# Side-chain replacements in a minibinder against an octopus acyl-CoA-binding domain-containing protein 6-like

The site on acyl-CoA-binding domain-containing protein 6-like from Octopus vulgaris posed a problem of mixed chemistry. Its helices displayed leucine, isoleucine and valine among serine, glutamine and charged residues, so a binder had to cover nonpolar surface without leaving buried polar groups unpaired.

The target sequence, possibly a single domain of the protein, was: MDVNKIMSNIRNGDFEDVKRLMKTQPEKLNQTTSNGITFLMTSCERGSIRLITLSTESGTDLNISNKKNQTALHSAVDNLTKQLQVVLHSSWHLVNEAA

The starting design, a helical minibinder of 80 residues, was: DDDDDDDDLKDRVKILRIILGQNFSSKGFYPFISVNNAMDKFFEKLEEAKKGKVSSKEYLKATLELKDALLKLRDVILKQ

All structures and binding effects described here were predicted by computation, and none was measured. In each trial, a script made replacements in the reference, meaning the best binder up to that point.

Trial 1. Leu20Val in helix 1 and Ser56Tyr in helix 3 scored far below the starting design. Binder Leu20 had rested against target Leu73, and binder Ser56 against target Trp92 and Val95. The variant could not be placed reliably, so lost reach at position 20 and crowding at position 56 remained only possible explanations.

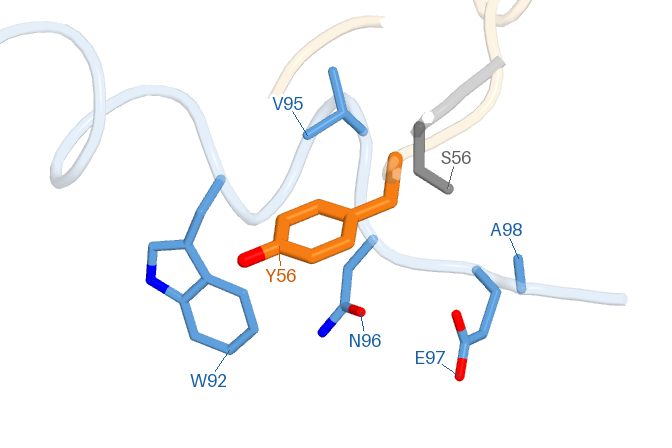
Ser56Tyr is shown with the old side chain gray, the new one orange, and target residues including Trp92, Val95 and Asn96 blue. The close-ups each come from a single predicted structure, whose polar contacts are dashed; the text counts only contacts that most of the models share.

Trial 2. Leu9Thr in helix 1 and Phe42Tyr in helix 2 were predicted to impair binding. Binder Leu9 had touched target Leu80, Gln83, Leu84 and Val87, whereas threonine kept only Gln83, to which it hydrogen-bonded. Tyrosine lost the phenylalanine's contacts with target Leu84 and Val87. The new hydrogen bond apparently did not compensate for uncovering this hydrophobic patch.

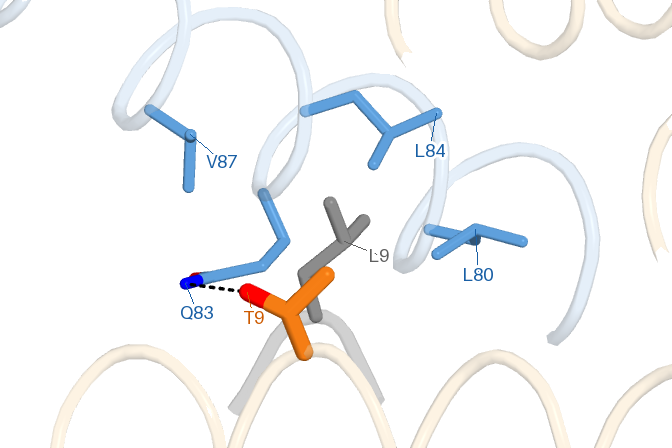
Leu9Thr is shown beside target Leu80, Gln83, Leu84 and Val87.

Trial 3. With Asp6Leu in helix 1 and Leu46Phe in helix 2, predicted binding was stronger. Binder position 6 only grazed target Val87 before and after, but Phe46 settled against target Val87, Ser91 and Leu94, which leucine had scarcely reached. Binder Lys50 also met target Leu94. Better filling by the larger ring was a plausible cause, although it was not tested alone. Both replacements were carried forward.

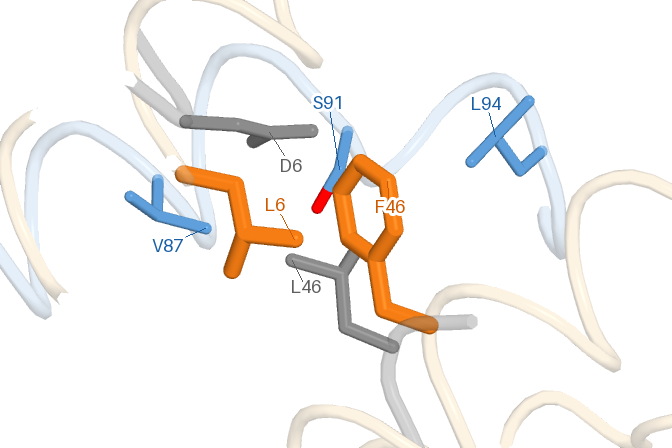
Leu46Phe and Asp6Leu are shown with target Val87, Ser91 and Leu94.

Trial 4. Asp2Glu and Asp11Glu, both in helix 1, scored below the reference. Binder Glu2 added a hydrogen bond to target His93, but Glu11 largely withdrew from target Ile49. Hydrogen bonds from binder Asp8 to target Gln83 and from binder Arg12 to the target Glu45 backbone disappeared. Longer acids may have disturbed their neighbours despite preserving charge.

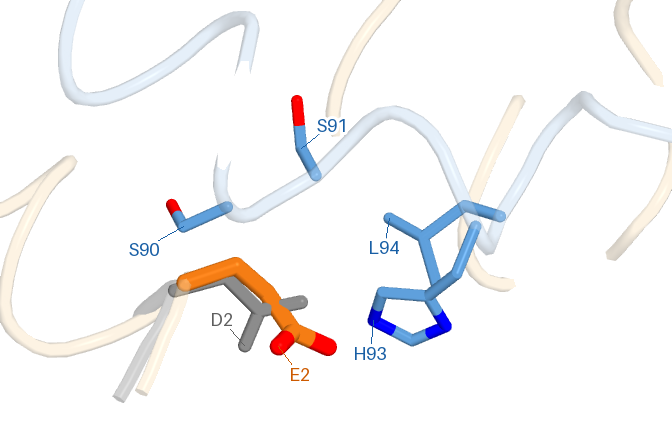
Asp2Glu is shown near target Ser90, Ser91, His93 and Leu94.

Trial 5. Asp2Thr and Asp5Glu, early in helix 1, left predicted binding about the same and were not retained. Binder Thr2 hydrogen-bonded to the target Ser90 backbone, while Glu5 preserved the aspartate's bonds to target Gln83 and Ser90. This largely conserved polar arrangement was consistent with the neutral result.

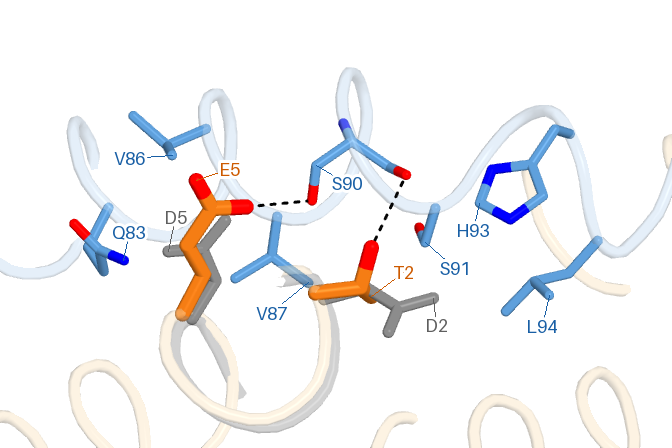
Asp5Glu and Asp2Thr are shown with target residues including Gln83, Val86, Ser90 and Ser91.

Trial 6. Phe46Lys in helix 2, with Tyr59Met and Leu66Met in helix 3, scored about level with the reference, which stayed in place. Binder Lys46 kept only target Leu94. Met59 lay against target Leu94 and Val95 but lacked the tyrosine's hydrogen bond to target Ser91, and Met66 loosened contact with target Leu84. Gains elsewhere, including binder Phe42 against target Ser91, may have offset these losses.

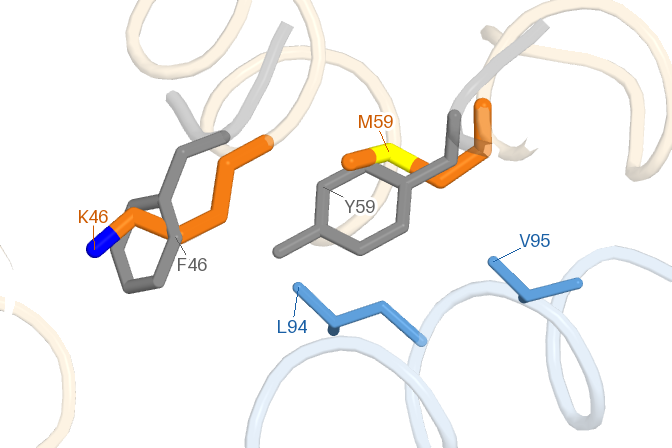
Tyr59Met and Phe46Lys are shown near target Leu94 and Val95, with the old binder superimposed on the new pose.

Trial 7. After Ile19Val in helix 1 and Ser56Phe in helix 3, predicted binding was much weaker. No dependable arrangement of the complex emerged. Binder Ile19 had contacted target Leu73, so, as in trial 1, a side chain facing that leucine was shortened while position 56 was enlarged. Either change could have been responsible.

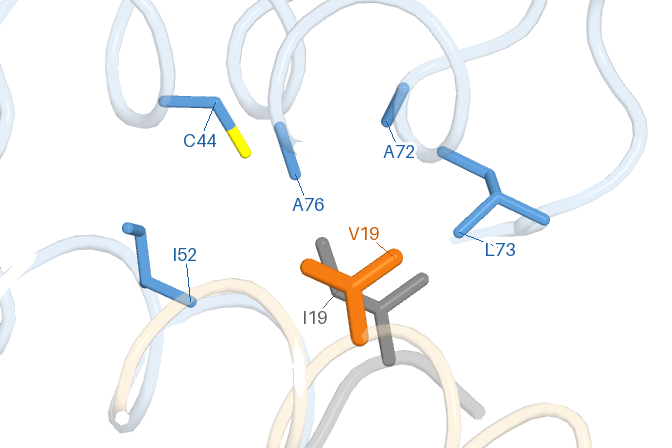
Ile19Val is shown among target Cys44, Ile52, Ala72, Leu73 and Ala76.

Trial 8. Ile15Glu in helix 1 and Ser56Tyr in helix 3 were predicted to impair binding severely. Both kept their target neighbours: Gly47, Ile49 and Ile52 for the glutamate, and Trp92 and Val95 for the tyrosine. However, binder Arg12 lost its hydrogen bonds to the target backbone at Cys44 and Glu45. Stripping water from a carboxylate against nonpolar surface was probably costly, though the tyrosine may also have contributed.

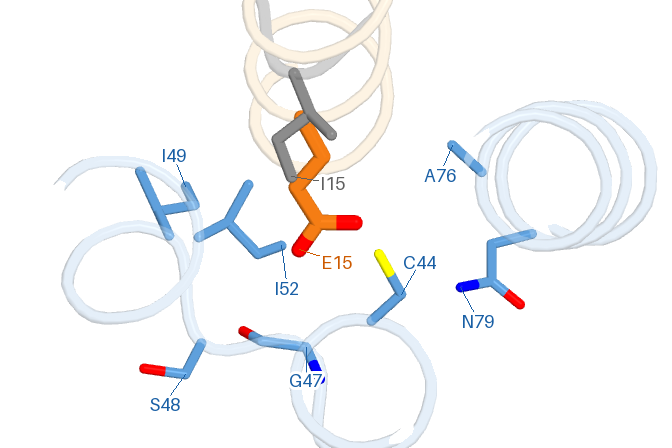
Ile15Glu is shown with target residues including Gly47, Ile49 and Ile52.

Trial 9. Leu9Phe in helix 1, with Thr63Trp and Lys67Tyr in helix 3, made little difference to predicted binding and was not kept. Binder Trp63 hydrogen-bonded to the target Leu84 backbone, and Tyr67 to target Gln85. Meanwhile, binder positions 9 and 46 lost target Val87, and binder Phe42 lost target Leu84. The added rings seemed to trade existing contacts for new ones.

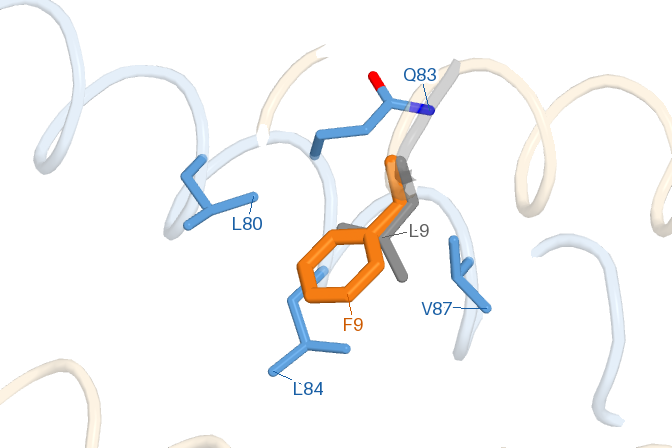
Leu9Phe is shown against target Leu80, Gln83, Leu84 and Val87.

Trial 10. The helix 1 replacements Asp8Thr, Leu16Arg and Asn23Ser scored far below the reference. Previously, binder Asp8 had hydrogen-bonded to target Gln83, Leu16 had met target Val77, and Asn23 had skimmed target Leu62. A long, charged arginine in a hydrophobic position was a likely liability, but the variant's placement was too uncertain to confirm this.

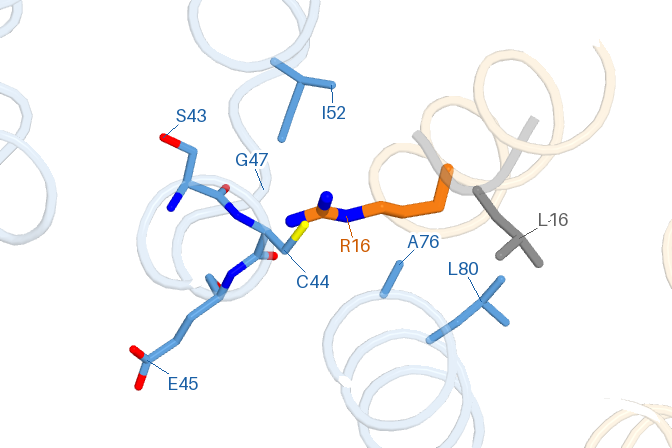
Leu16Arg is shown near target residues including Cys44, Ile52, Ala76 and Leu80, with the variant superimposed on the earlier pose.

Trial 11. With Ile18Glu in helix 1 and Ser56Thr and Leu70Trp in helix 3, predicted binding was far weaker. Binder Ile18 had covered target Ile52, Ser56 had adjoined target Trp92 and Val95, and Leu70 had fitted against target Leu80 and Thr81. Added charge or bulk could have disrupted these contacts, but no trustworthy model of the complex was obtained.

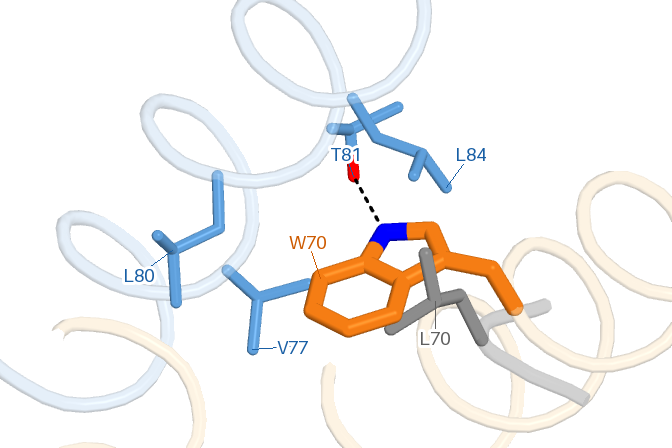
Leu70Trp is shown beside target Val77, Leu80, Thr81 and Leu84.

Trial 12. Asp2Arg in helix 1 and Leu70Arg in helix 3 scored below the reference. Binder Arg2 made hydrogen bonds to target Ser90 and His93. Arg70 bonded to target Thr81 but gave up the leucine's contact with target Leu80, and binder Asp5 and Asp8 lost hydrogen bonds. The new polar contacts appeared to be worth less than the interactions they displaced.

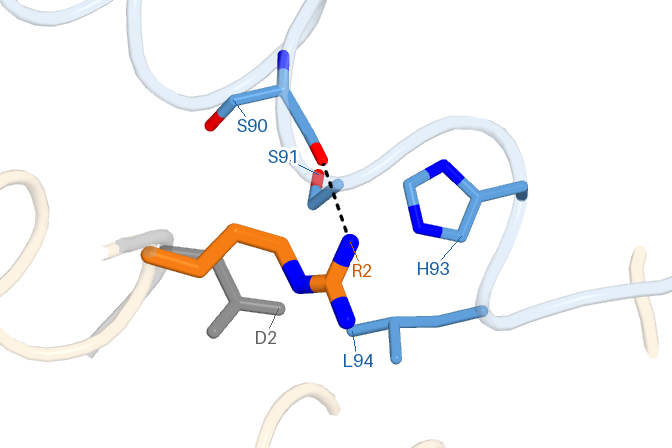
Asp2Arg is shown with target Ser90, Ser91, His93 and Leu94.

Trial 13. Asp2Glu in helix 1 and Ala49Ser in helix 2 were predicted to impair binding. Binder Glu2 only brushed target Ser90 and Ser91, against which aspartate had rested. Ser49 lost the alanine's contact with target Leu94, as did neighbouring binder Lys50. A hydroxyl may have suited that leucine poorly, although its effect was not isolated.

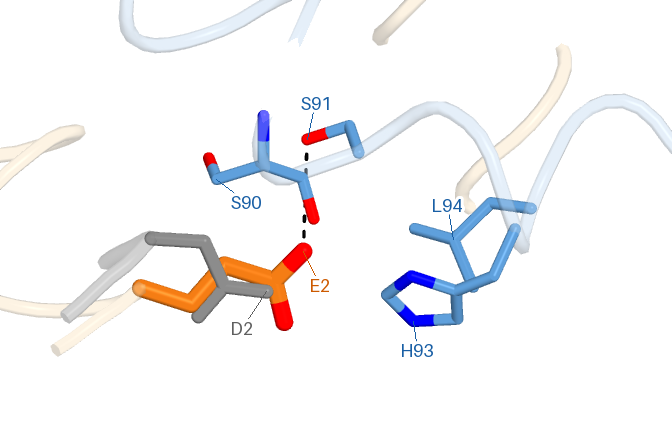
Asp2Glu is shown alongside target Ser90, Ser91, His93 and Leu94.

Trial 14. Arg12Lys in helix 1 and Phe24Ala in the following loop gave weaker predicted binding. Lysine stayed against target Asn79, Leu80 and Gln83 but lost the arginine's hydrogen bonds to the target backbone at Cys44 and Glu45. Binder position 24 had no consistent target contact in either form. Loss of the branched guanidinium donor was thus the likelier cause, though alanine could have affected the binder's fold.

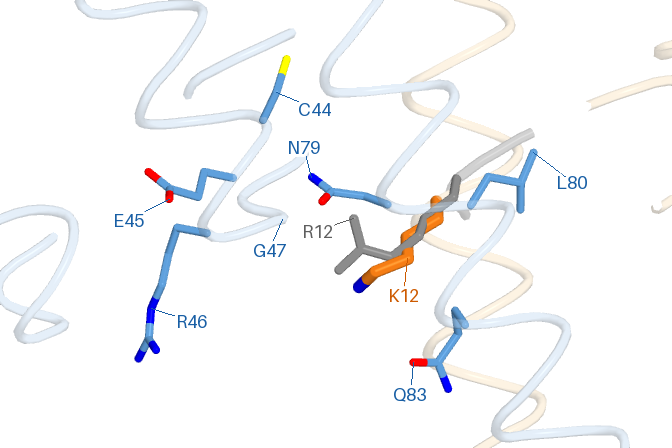
Arg12Lys is shown with target residues including Cys44, Glu45, Asn79 and Gln83.

Trial 15. Asp5Phe and Gln22Lys, toward opposite ends of helix 1, scored far below the reference. Binder Phe5 still touched target Val86 and Val87 but lost the hydrogen bonds to target Gln83 and Ser90, and binder Asp2 left target Ser90 and Ser91. Lys22 retained target Thr56 and Leu62. The pattern suggested that the start of the helix had lost a polar anchor, without excluding an effect of the lysine's charge.

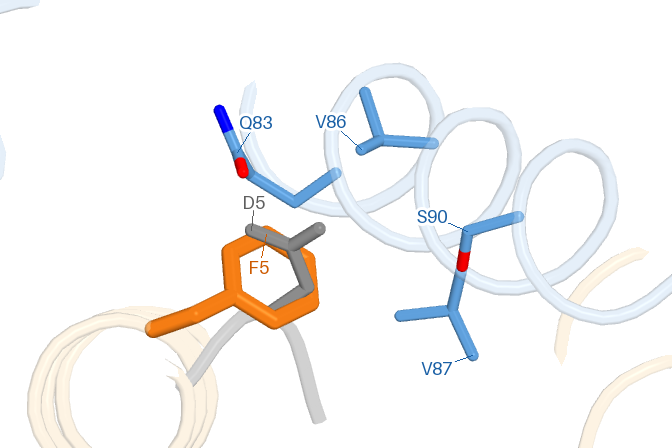
Asp5Phe is shown near target Gln83, Val86, Val87 and Ser90.

Trial 16. Asp2Thr in helix 1 and Leu66Ile in helix 3 were predicted to improve binding, and both entered the reference. Binder Thr2 again hydrogen-bonded to the target Ser90 backbone, while Ile66 kept the leucine's contact with target Leu84. Binder Leu60 gained target Trp92, but other contacts lapsed, including the bond from binder Asp8 to target Gln83. Because Thr2 had also appeared in the neutral trial 5, isoleucine's shape may have mattered, but the contacts did not clearly explain the gain.

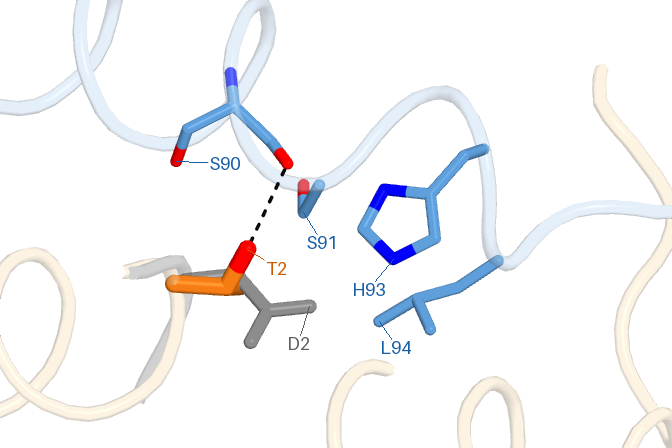
Asp2Thr is shown beside target Ser90, Ser91, His93 and Leu94.

Trial 17. Asp5Glu and Leu16Val in helix 1, with Phe24Tyr in the loop, scored above the reference and were carried forward. Binder Val16 contacted target Ala76, Val77 and Leu80, where leucine had met only the last. Glu5 preserved the bonds to target Gln83 and Ser90, and Tyr24 made no lasting target contact. Binder Asp8 regained its hydrogen bond while Thr2 lost its own. The compact valine may have seated the helix better, but no replacement could be credited individually.

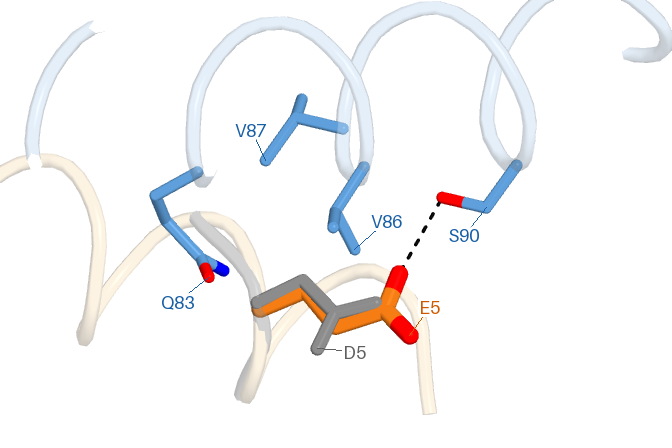
Asp5Glu is shown with target Gln83, Val86, Val87 and Ser90.

Trial 18. With Val13Tyr in helix 1 and Ala49Ser in helix 2, predicted binding was weaker. Binder Tyr13 merely kept the valine's contact with target Leu80, while Ser49 drew back from target Leu94. As in trial 13, this suggested a preference for a nonpolar residue at position 49, although the tyrosine's bulk could also have mattered.

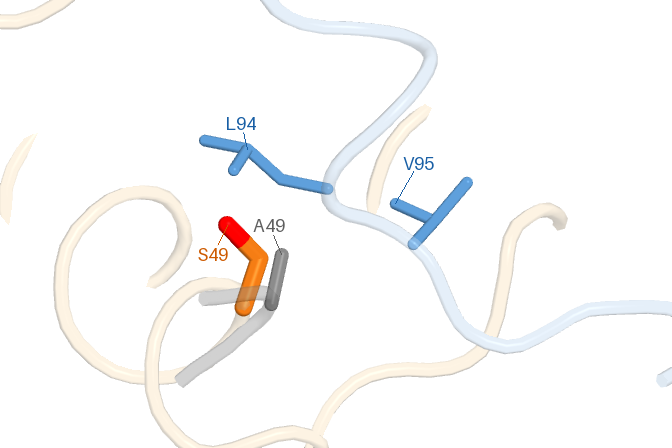
Ala49Ser is shown near target Leu94 and Val95.

The best design came from trial 17 and carried Asp2Thr, Asp5Glu, Asp6Leu, Leu16Val, Phe24Tyr, Leu46Phe and Leu66Ile. It scored far above the starting design, and its interface was predicted with confidence.

Its sequence was: DTDDELDDLKDRVKIVRIILGQNYSSKGFYPFISVNNAMDKFFEKFEEAKKGKVSSKEYLKATLEIKDALLKLRDVILKQ

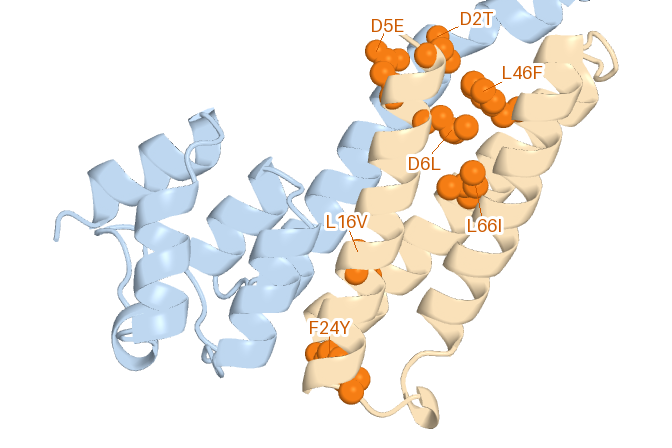
The whole final complex is shown with the target pale blue, the binder pale orange, and side chains that differ from the start as orange spheres.

Overall, the predictions favored a hydrophobic binder face held by well-placed polar groups, although every positional preference was inferred from combined replacements. Binder Leu9, Val16, Phe42, Ile66 and Leu70 covered the target helix from Ala76 to Leu88, while binder Ile15, Ile18, Ile19 and Leu20 covered target Ile49, Ile52 and Leu73. Binder Phe46 and Ala49 suited target Leu94, though lysine at position 46 was tolerated in one combination. The favored polar groups were arginine at binder position 12, bonding to the target backbone from Cys44 to Arg46, and aspartate or glutamate at position 5, bonding to target Ser90.

The predictions disfavored variants that put charge at binder positions 15, 16, 18 or 70, added hydroxyls at 9, 42 or 49, or shortened 19 or 20. Every variant that enlarged binder Ser56 scored far below its reference. Extra hydrogen bonds or aromatic bulk did not reliably strengthen predicted binding when they came at the expense of existing nonpolar contacts.